Mutating a minibinder against a rubrerythrin diiron-binding domain-containing protein

The target is a rubrerythrin diiron-binding domain-containing protein from a Deltaproteobacteria bacterium.

Target sequence: MSVLHFKAEEVLQMAERVEEAGIRFYRRGAEMQPELRELFLELAQMEEDHRRTFAEIRASLTEGGRAILDEDTRAYLEAWTDSHLFSQDPAEALQGLKTPQEVLKGAVALERDSIAFYVALEAVVPEGWGREKVREVIREEQRHFATLSQRLKALGG

Starting binder: SKAKKKKEAFEKLVDKIKDEDLKKFAKEEYDILIKEKDKYTDIEELIDVQREFNKKLLEKAKKVEGFKGGKLLFFVAIAAIINMSIFPDNLLEQ

This is the structural model for those sequences.
Amino acid sequence: MSVLHFKAEEVLQMAERVEEAGIRFYRRGAEMQPELRELFLELAQMEEDHRRTFAEIRASLTEGGRAILDEDTRAYLEAWTDSHLFSQDPAEALQGLKTPQEVLKGAVALERDSIAFYVALEAVVPEGWGREKVREVIREEQRHFATLSQRLKALGG
Amino acid sequence: SKAKKKKEAFEKLVDKIKDEDLKKFAKEEYDILIKEKDKYTDIEELIDVQREFNKKLLEKAKKVEGFKGGKLLFFVAIAAIINMSIFPDNLLEQ
């Protein structure tokens, strides 16, 4: 019999890391592209707010959570690491990009991947423990995705 | 390369599922979602598809002996990889 105890804290720590990577991405993009600066700094601030929201949800789960590094948790971390989907810093993908269009494509992809993760997270966060906050984050990320996509289309991308 | 890496990540993770019913369900739904992904025209439609899949996966996972909140990380990883796999690269170009 496998004693499988995933600590909910680890899932929310992952969400905080997703937001931290987004903050780095938007701040670097703002430095690289003056015409995107105001938009990207606003998005970076919203990502900081989302990180804080996930940290608060994580703190509220401390009483019910238990940190055990078991075989299923280890397997998850290995699969996540091996996938390269979440192991690379998205700000590193900005290296060498020259145009607002290239940077916006990166931002659209970042928002898209974040939405996919948060929709999965929404399914498992208990109703009374912040699921509504996760839904709000998803709605905000959808608006960011739409704004970035519209800006990219306007530039011919 | 991108689609191939996402498929490899999915396969590595789903192979760790010990419950055969859940594993089979995840593999079958993944195949369906990949075949149908180009039918979806906007992000809200894709999100609704993802929510419906997550609901089905979670309901199946809850029936597995020993499933508790401690398996949330495993579920989230599977769902996230599947969700990421059904986004086309140029969704808004469609």

All structures and binding outcomes here are computed predictions, with no experiment behind them.

1. The binder's asparagine 54 goes to isoleucine and phenylalanine 74 to alanine. Asn54 hydrogen-bonds to the backbone of target Val119, and Phe74 rests on target Tyr76. Were the binder to take on both, the predicted result would be a loss of binding. Ile54 meets target Val119 and Ala120, but Ala74 finds no steady partner and the pose shifts. Losing the hydrogen bond or the ring could be responsible.

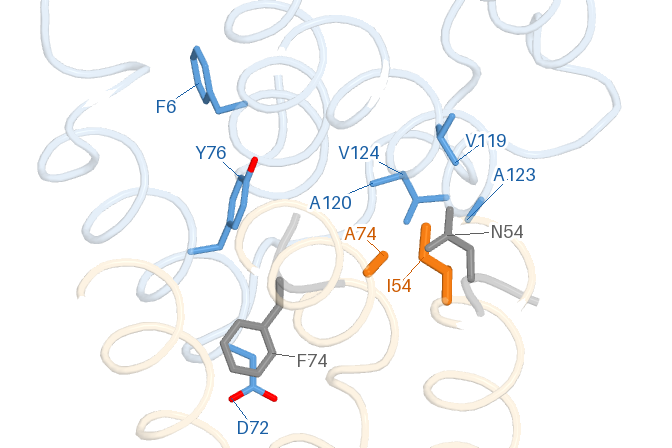
Asparagine 54 to isoleucine and phenylalanine 74 to alanine near target Tyr76, Val119 and Ala120, with old side chains gray, new ones orange and target residues blue. Throughout, dashed lines are the polar contacts of just the one model drawn; only those that persist from model to model count as bonds in the text.

2. In the binder's tail, aspartate 89 goes to tyrosine and leucine 92 to phenylalanine. Asp89 makes a backbone hydrogen bond to target Arg112, and Leu92 touches target Ser149. With these in place, predicted binding is weaker than for the starting design. Tyr89 makes no lasting contact, and Phe92 moves to target Ala93 and Gly106 as the pose shifts. The rings seem to draw the tail off its site.

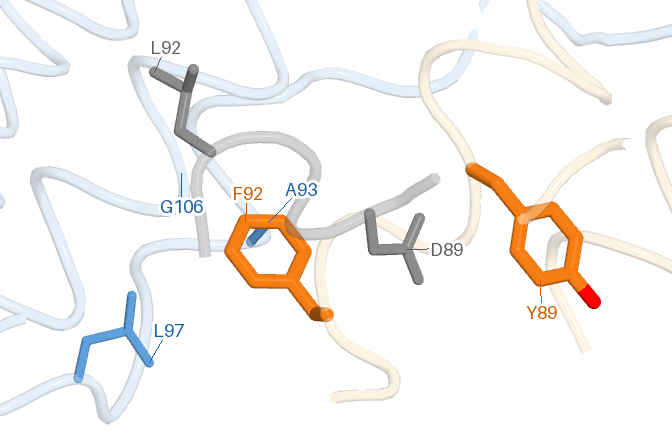
Aspartate 89 to tyrosine and leucine 92 to phenylalanine, with the old binder overlaid on the new pose, showing target Ala93, Leu97 and Gly106.

3. Alanine 77 goes to leucine and leucine 92 to glutamine. Ala77, in the binder's fourth helix, touches target Tyr76 and Trp80, while Leu92 meets target Ser149. This variant's predicted binding is on par with the starting design's. Leu77 keeps only Trp80, and Gln92 hydrogen-bonds to the backbone of target Gly157, perhaps offsetting lost packing.

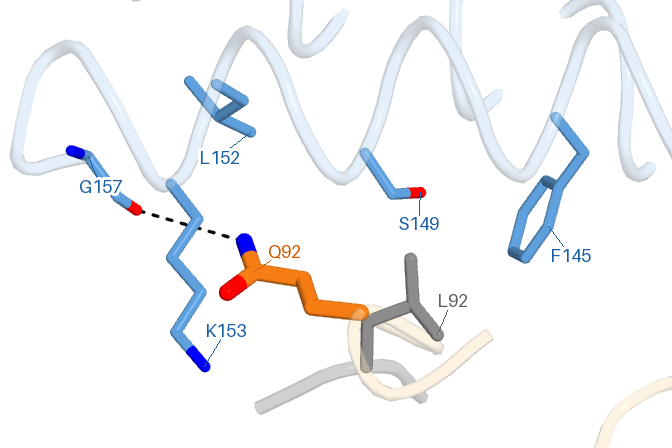
Leucine 92 to glutamine, with target Ser149, Leu152, Lys153 and Gly157.

4. Arginine 51 goes to lysine and phenylalanine 75 to tryptophan. Arg51, in the binder's third helix, forms a salt bridge with target Glu122, and Phe75 lies against target Ala123 and Val124. Were the binder to adopt these, the result would be a large predicted loss of binding. Lys51 settles on target Val119 without the bridge, and Trp75 has no steady contact. The hydrogen bonds from binder Asn54 and Asn83 also go. Shorter reach at 51, extra bulk at 75, or both may be the cause.

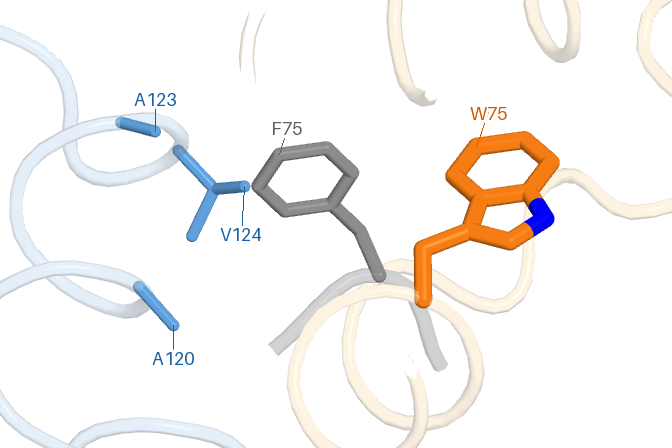
Phenylalanine 75 to tryptophan, with target Ala120, Ala123 and Val124.

5. Leucine 58 goes to phenylalanine and lysine 71 to glutamine. Leu58, in the third helix, only grazes target Ala123, and the loop residue Lys71 has no regular partner. With both in place, modelled binding is stronger than for the starting design, and this becomes the current lead. Phe58 covers target Ala123 and Val124, while Gln71 brushes target Asp72. The larger ring plausibly buries more of that nonpolar patch, though the mutations are not separated. The gain comes despite losing binder Asn54's hydrogen bond.

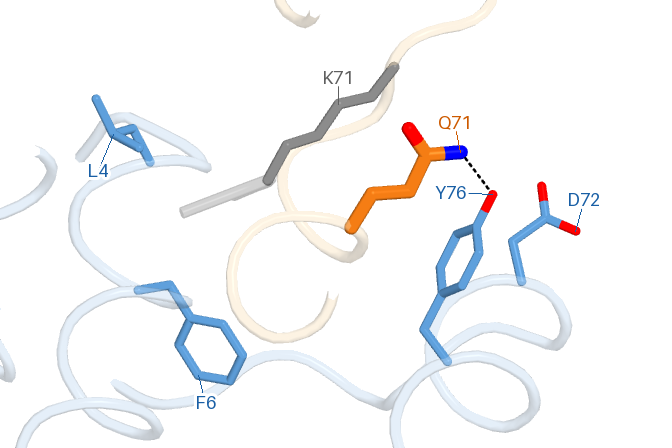
Lysine 71 to glutamine, with target Leu4, Phe6, Asp72 and Tyr76.

6. Alanine 77 goes to phenylalanine, asparagine 83 to leucine and phenylalanine 87 to threonine. On the target, Ala77 touches Trp80, Asn83 hydrogen-bonds to the Ala116 backbone, and Phe87 spans Arg112, Ile115 and Ala116. This variant's computed binding is far weaker than the current lead's. Phe77 reaches target Met14, Leu77 and Trp80, Thr87 keeps only Arg112, and the pose shifts. Leu83 lies on target Ile115, Ala116 and Val119 but cannot make the side-chain hydrogen bond, making it one suspect.

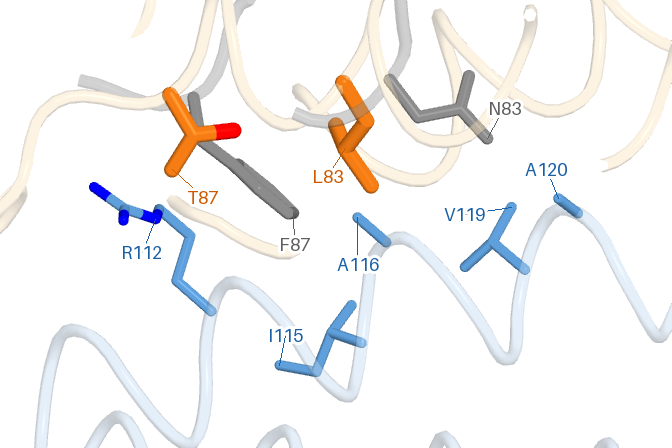
Asparagine 83 to leucine and phenylalanine 87 to threonine, with target Arg112, Ile115, Ala116 and Val119.

7. Lysine 16 and phenylalanine 74 each go to tyrosine, and leucine 92 to arginine. Lys16 has no steady contact, Phe74 sits on target Tyr76, and Leu92 now nestles among target Val108, Ser149 and Leu152. Were the binder to take these on, predicted binding would fall. Tyr16 skims the surface and Tyr74 adds a backbone hydrogen bond to target Tyr76, but Arg92 leaves its site. A charged group probably suits that largely nonpolar spot poorly.

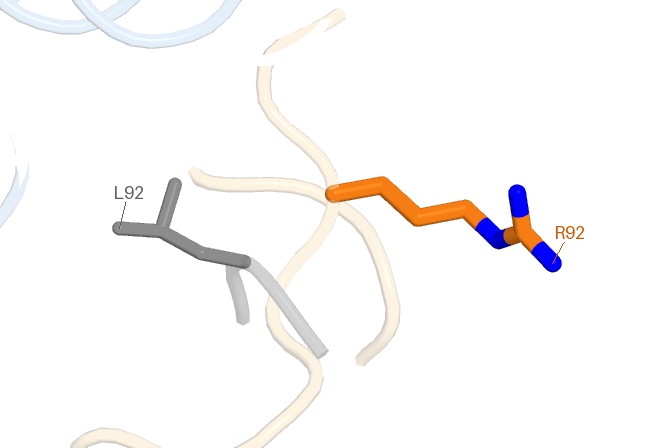
Leucine 92 to arginine, with the old binder overlaid on the new pose and no target residue near enough to draw.

8. Leucine 92, against target Val108, Ser149 and Leu152, goes to isoleucine. With this in place, predicted binding is about the same as for the current lead. Ile92 retains only Ser149, while binder Gln94 gains a backbone hydrogen bond to target Lys153. The tail appears able to accommodate the changed shape.

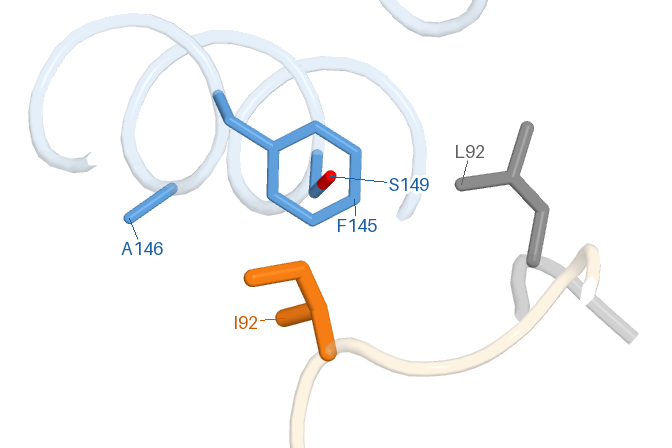
Leucine 92 to isoleucine, with the old binder overlaid on the new pose, showing target Phe145, Ala146 and Ser149.

9. Phenylalanine 67, a loop residue with no steady target contact, goes to tyrosine. This variant's modelled binding is on par with the current lead's. Tyr67 also stays clear of the target, so its hydroxyl presumably has little to offer.

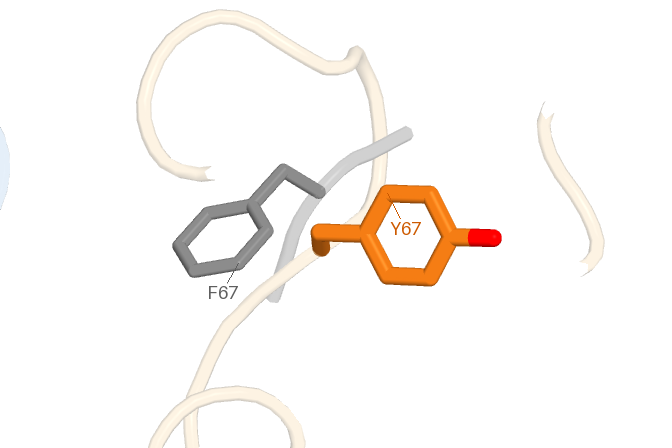
Phenylalanine 67 to tyrosine, with no target residue near enough to draw.

10. Alanine 77 goes to serine and phenylalanine 87 to isoleucine. Ala77 touches target Trp80, and Phe87 covers target Arg112, Ile115 and Ala116. Were the binder to carry both, the expected result would be a loss of binding. It docks differently, with Ser77 grazing target Ala120 and Ile87 on target Val108. A hydroxyl may be unwelcome beside Trp80, but the changed pose makes the cause hard to assign.

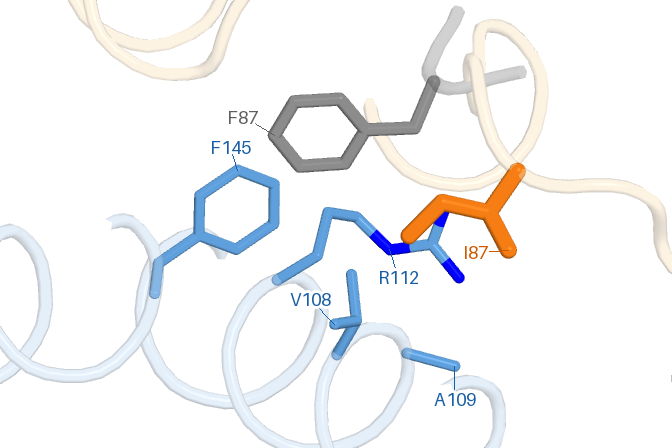
Phenylalanine 87 to isoleucine, with the old binder overlaid on the new pose, showing target Val108, Ala109, Arg112 and Phe145.

11. Lysine 2, in the first helix and without a steady partner, goes to glutamate. With the charge reversed, predicted binding is about the same as for the current lead. Glu2 makes no lasting contact either. Binder Asp89 loses its hydrogen bond to target Arg112, so that bond alone seems not to be decisive.

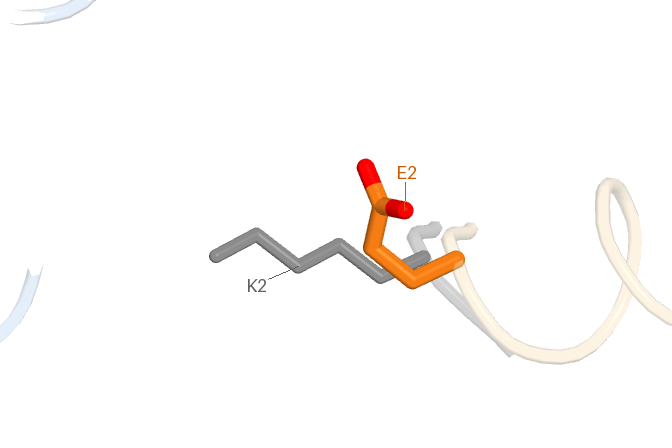
Lysine 2 to glutamate, with no target residue near enough to draw.

12. Lysine 6 and alanine 77 each go to phenylalanine. Lys6 lies near the like charge of target Arg112, and Ala77 touches target Trp80. This variant's computed binding is weaker than the current lead's. Phe6 meets target Leu85, and Phe77 fits among target Met14, Leu77, Trp80 and Phe117. That added packing does not explain the loss, though binder Lys2 now approaches target Arg112 and Asp89's hydrogen bond goes.

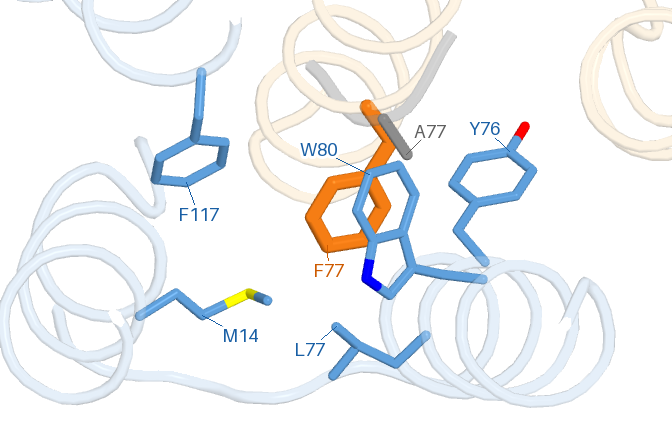
Alanine 77 to phenylalanine, with target Met14, Tyr76, Leu77, Trp80 and Phe117.

13. Glutamate 93, a tail residue with no steady target contact, goes to serine. Were the binder to take this on, the result would be a large predicted loss of binding. Ser93 has no partner either, and the contacts do not explain so big a drop. The negative charge might help position the tail near basic target residues.

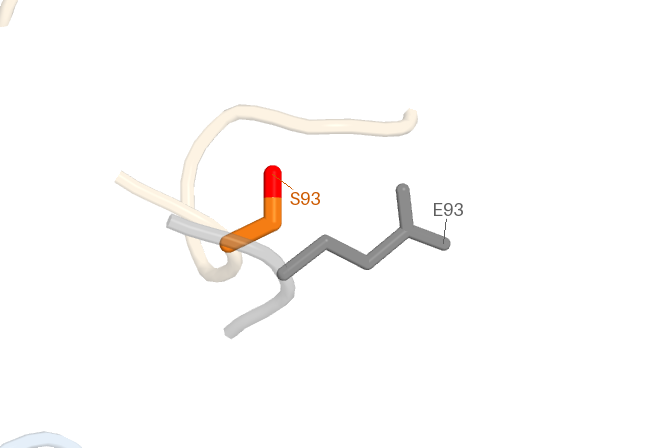
Glutamate 93 to serine, with no target residue near enough to draw.

14. Glutamine 50 goes to tyrosine, asparagine 83 to serine and phenylalanine 87 to threonine. On the target, Gln50 brushes Ala116 and Val119, Asn83 hydrogen-bonds to Ala116, and Phe87 spans Arg112, Ile115 and Ala116. With all three in place, predicted binding is about the same as for the current lead. Tyr50 rests on Ala116 and Val119, Ser83 touches Ala116 without the hydrogen bond, and Thr87 just reaches Arg112. Gains and losses may cancel.

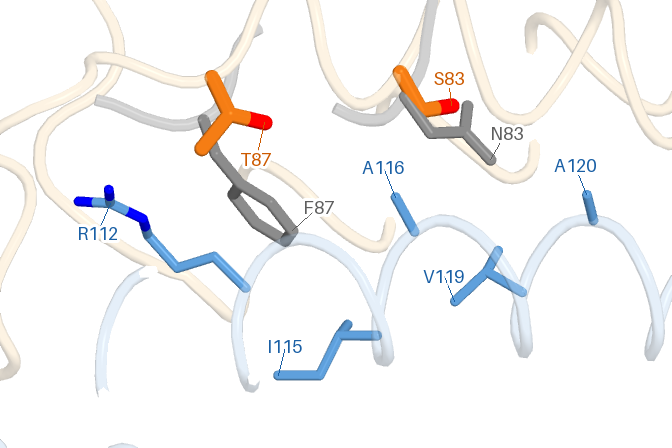
Asparagine 83 to serine and phenylalanine 87 to threonine, with target Arg112, Ile115, Ala116 and Val119.

15. Lysine 6, near target Arg112, goes to phenylalanine on its own. This variant's modelled binding is far weaker than the current lead's. Phe6 finds no steady contact, binder Lys2 again approaches Arg112, and the tail loosens its hold. Lys6 evidently contributes despite the nearby positive charge. The milder loss in round 12 suggests that Phe77 partly compensates there.

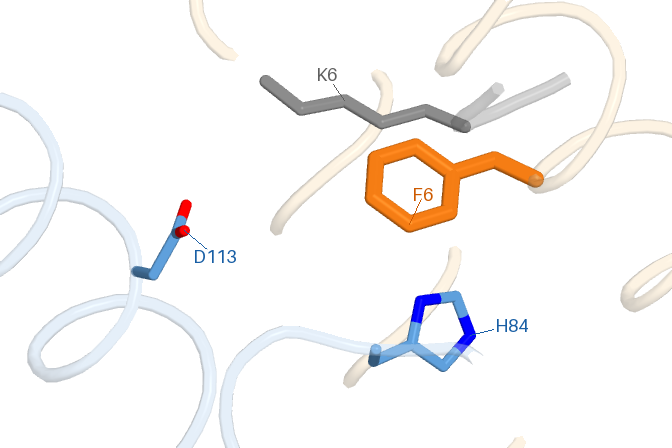
Lysine 6 to phenylalanine, with target His84 and Asp113.

16. Glycine 66 goes to glutamate, phenylalanine 74 to proline and alanine 77 to phenylalanine. Gly66 has no steady contact, Phe74 lies on target Tyr76, and Ala77 touches target Trp80. Were the binder to take on all three, the predicted result would be an improvement, and this becomes the current lead. On the target, Glu66 grazes Tyr76, Pro74 meets Thr73 and Tyr76, and Phe77 sits among Met14, Tyr76, Leu77, Trp80 and Phe117. Binder Lys16 and Ile17 gain backbone hydrogen bonds to target Tyr76. Phe77 plausibly fills a hydrophobic pocket while the compact proline makes room around Tyr76, but neither is tested alone.

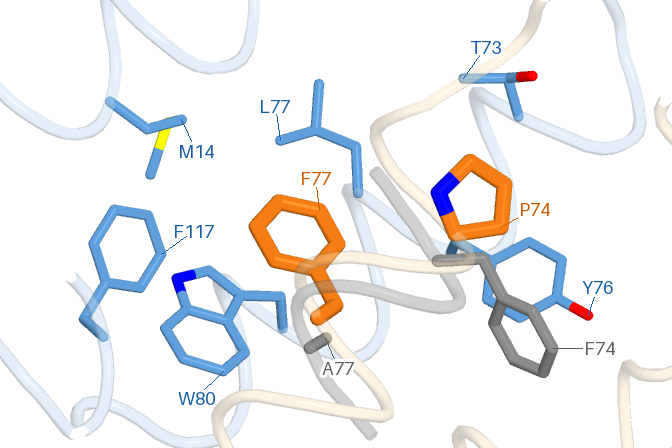
Phenylalanine 74 to proline and alanine 77 to phenylalanine, with target Met14, Thr73, Tyr76, Leu77, Trp80 and Phe117.

17. Phenylalanine 87, in the loop after the fourth helix and against target Arg112, Ile115 and Ala116, goes to threonine. With this alone in place, predicted binding is stronger than for the current lead, and the mutation is kept. Thr87 touches only Arg112, but binder Ile43 reaches target Ile115 and binder Leu91 gains a backbone hydrogen bond to Arg112. Removing the ring may let these neighbors settle closer. Rounds 6 and 14 show no such gain, perhaps because their other mutations mask it or because it depends on round 16.

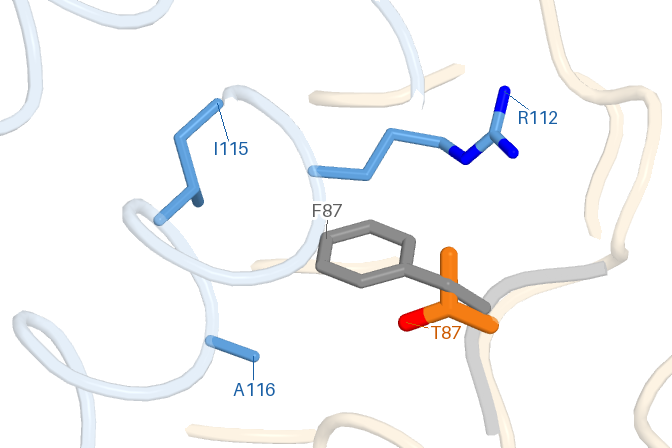
Phenylalanine 87 to threonine, with target Arg112, Ile115 and Ala116.

The best design is that of round 17, carrying Phe58, Glu66, Gln71, Pro74, Phe77 and Thr87. Its interface is confidently modelled, and its predicted binding is far better than the starting design's.

Final binder: SKAKKKKEAFEKLVDKIKDEDLKKFAKEEYDILIKEKDKYTDIEELIDVQREFNKKLFEKAKKVEEFKGGQLLPFVFIAAIINMSITPDNLLEQ

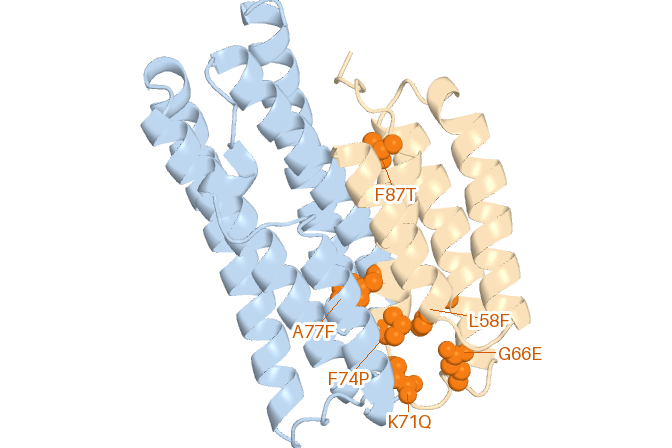
The final complex, with the target pale blue, the binder pale orange and side chains that differ from the start as orange spheres.

The predictions favor a mostly hydrophobic fourth helix at the center of the interface. Binder Leu72, Leu73 and Val76 cover the region around target Val11 and Val124, and Met84 meets target Trp80 and Phe86. An aromatic at binder position 77 fills the pocket by target Met14 and Trp80, here paired with proline at 74. From the third helix, Ile43 and Ile47 cover target Ile115, and Phe58 covers Ala123 and Val124.

Around this core, the predictions favor keeping binder Lys6 and Arg51, which in the final model form salt bridges with target Asp113 and Glu122, and Asn83, which hydrogen-bonds to the target's Ala116 backbone. In the tail they favor threonine at 87 beside target Arg112, an aliphatic residue at 92, and glutamate at 93.

They argue most clearly against phenylalanine at binder position 6 and serine at 93, each tested alone. Less certainly, since these come in combinations, they disfavor lysine at 51, tryptophan at 75, serine at 77, leucine at 83, and arginine or phenylalanine at 92.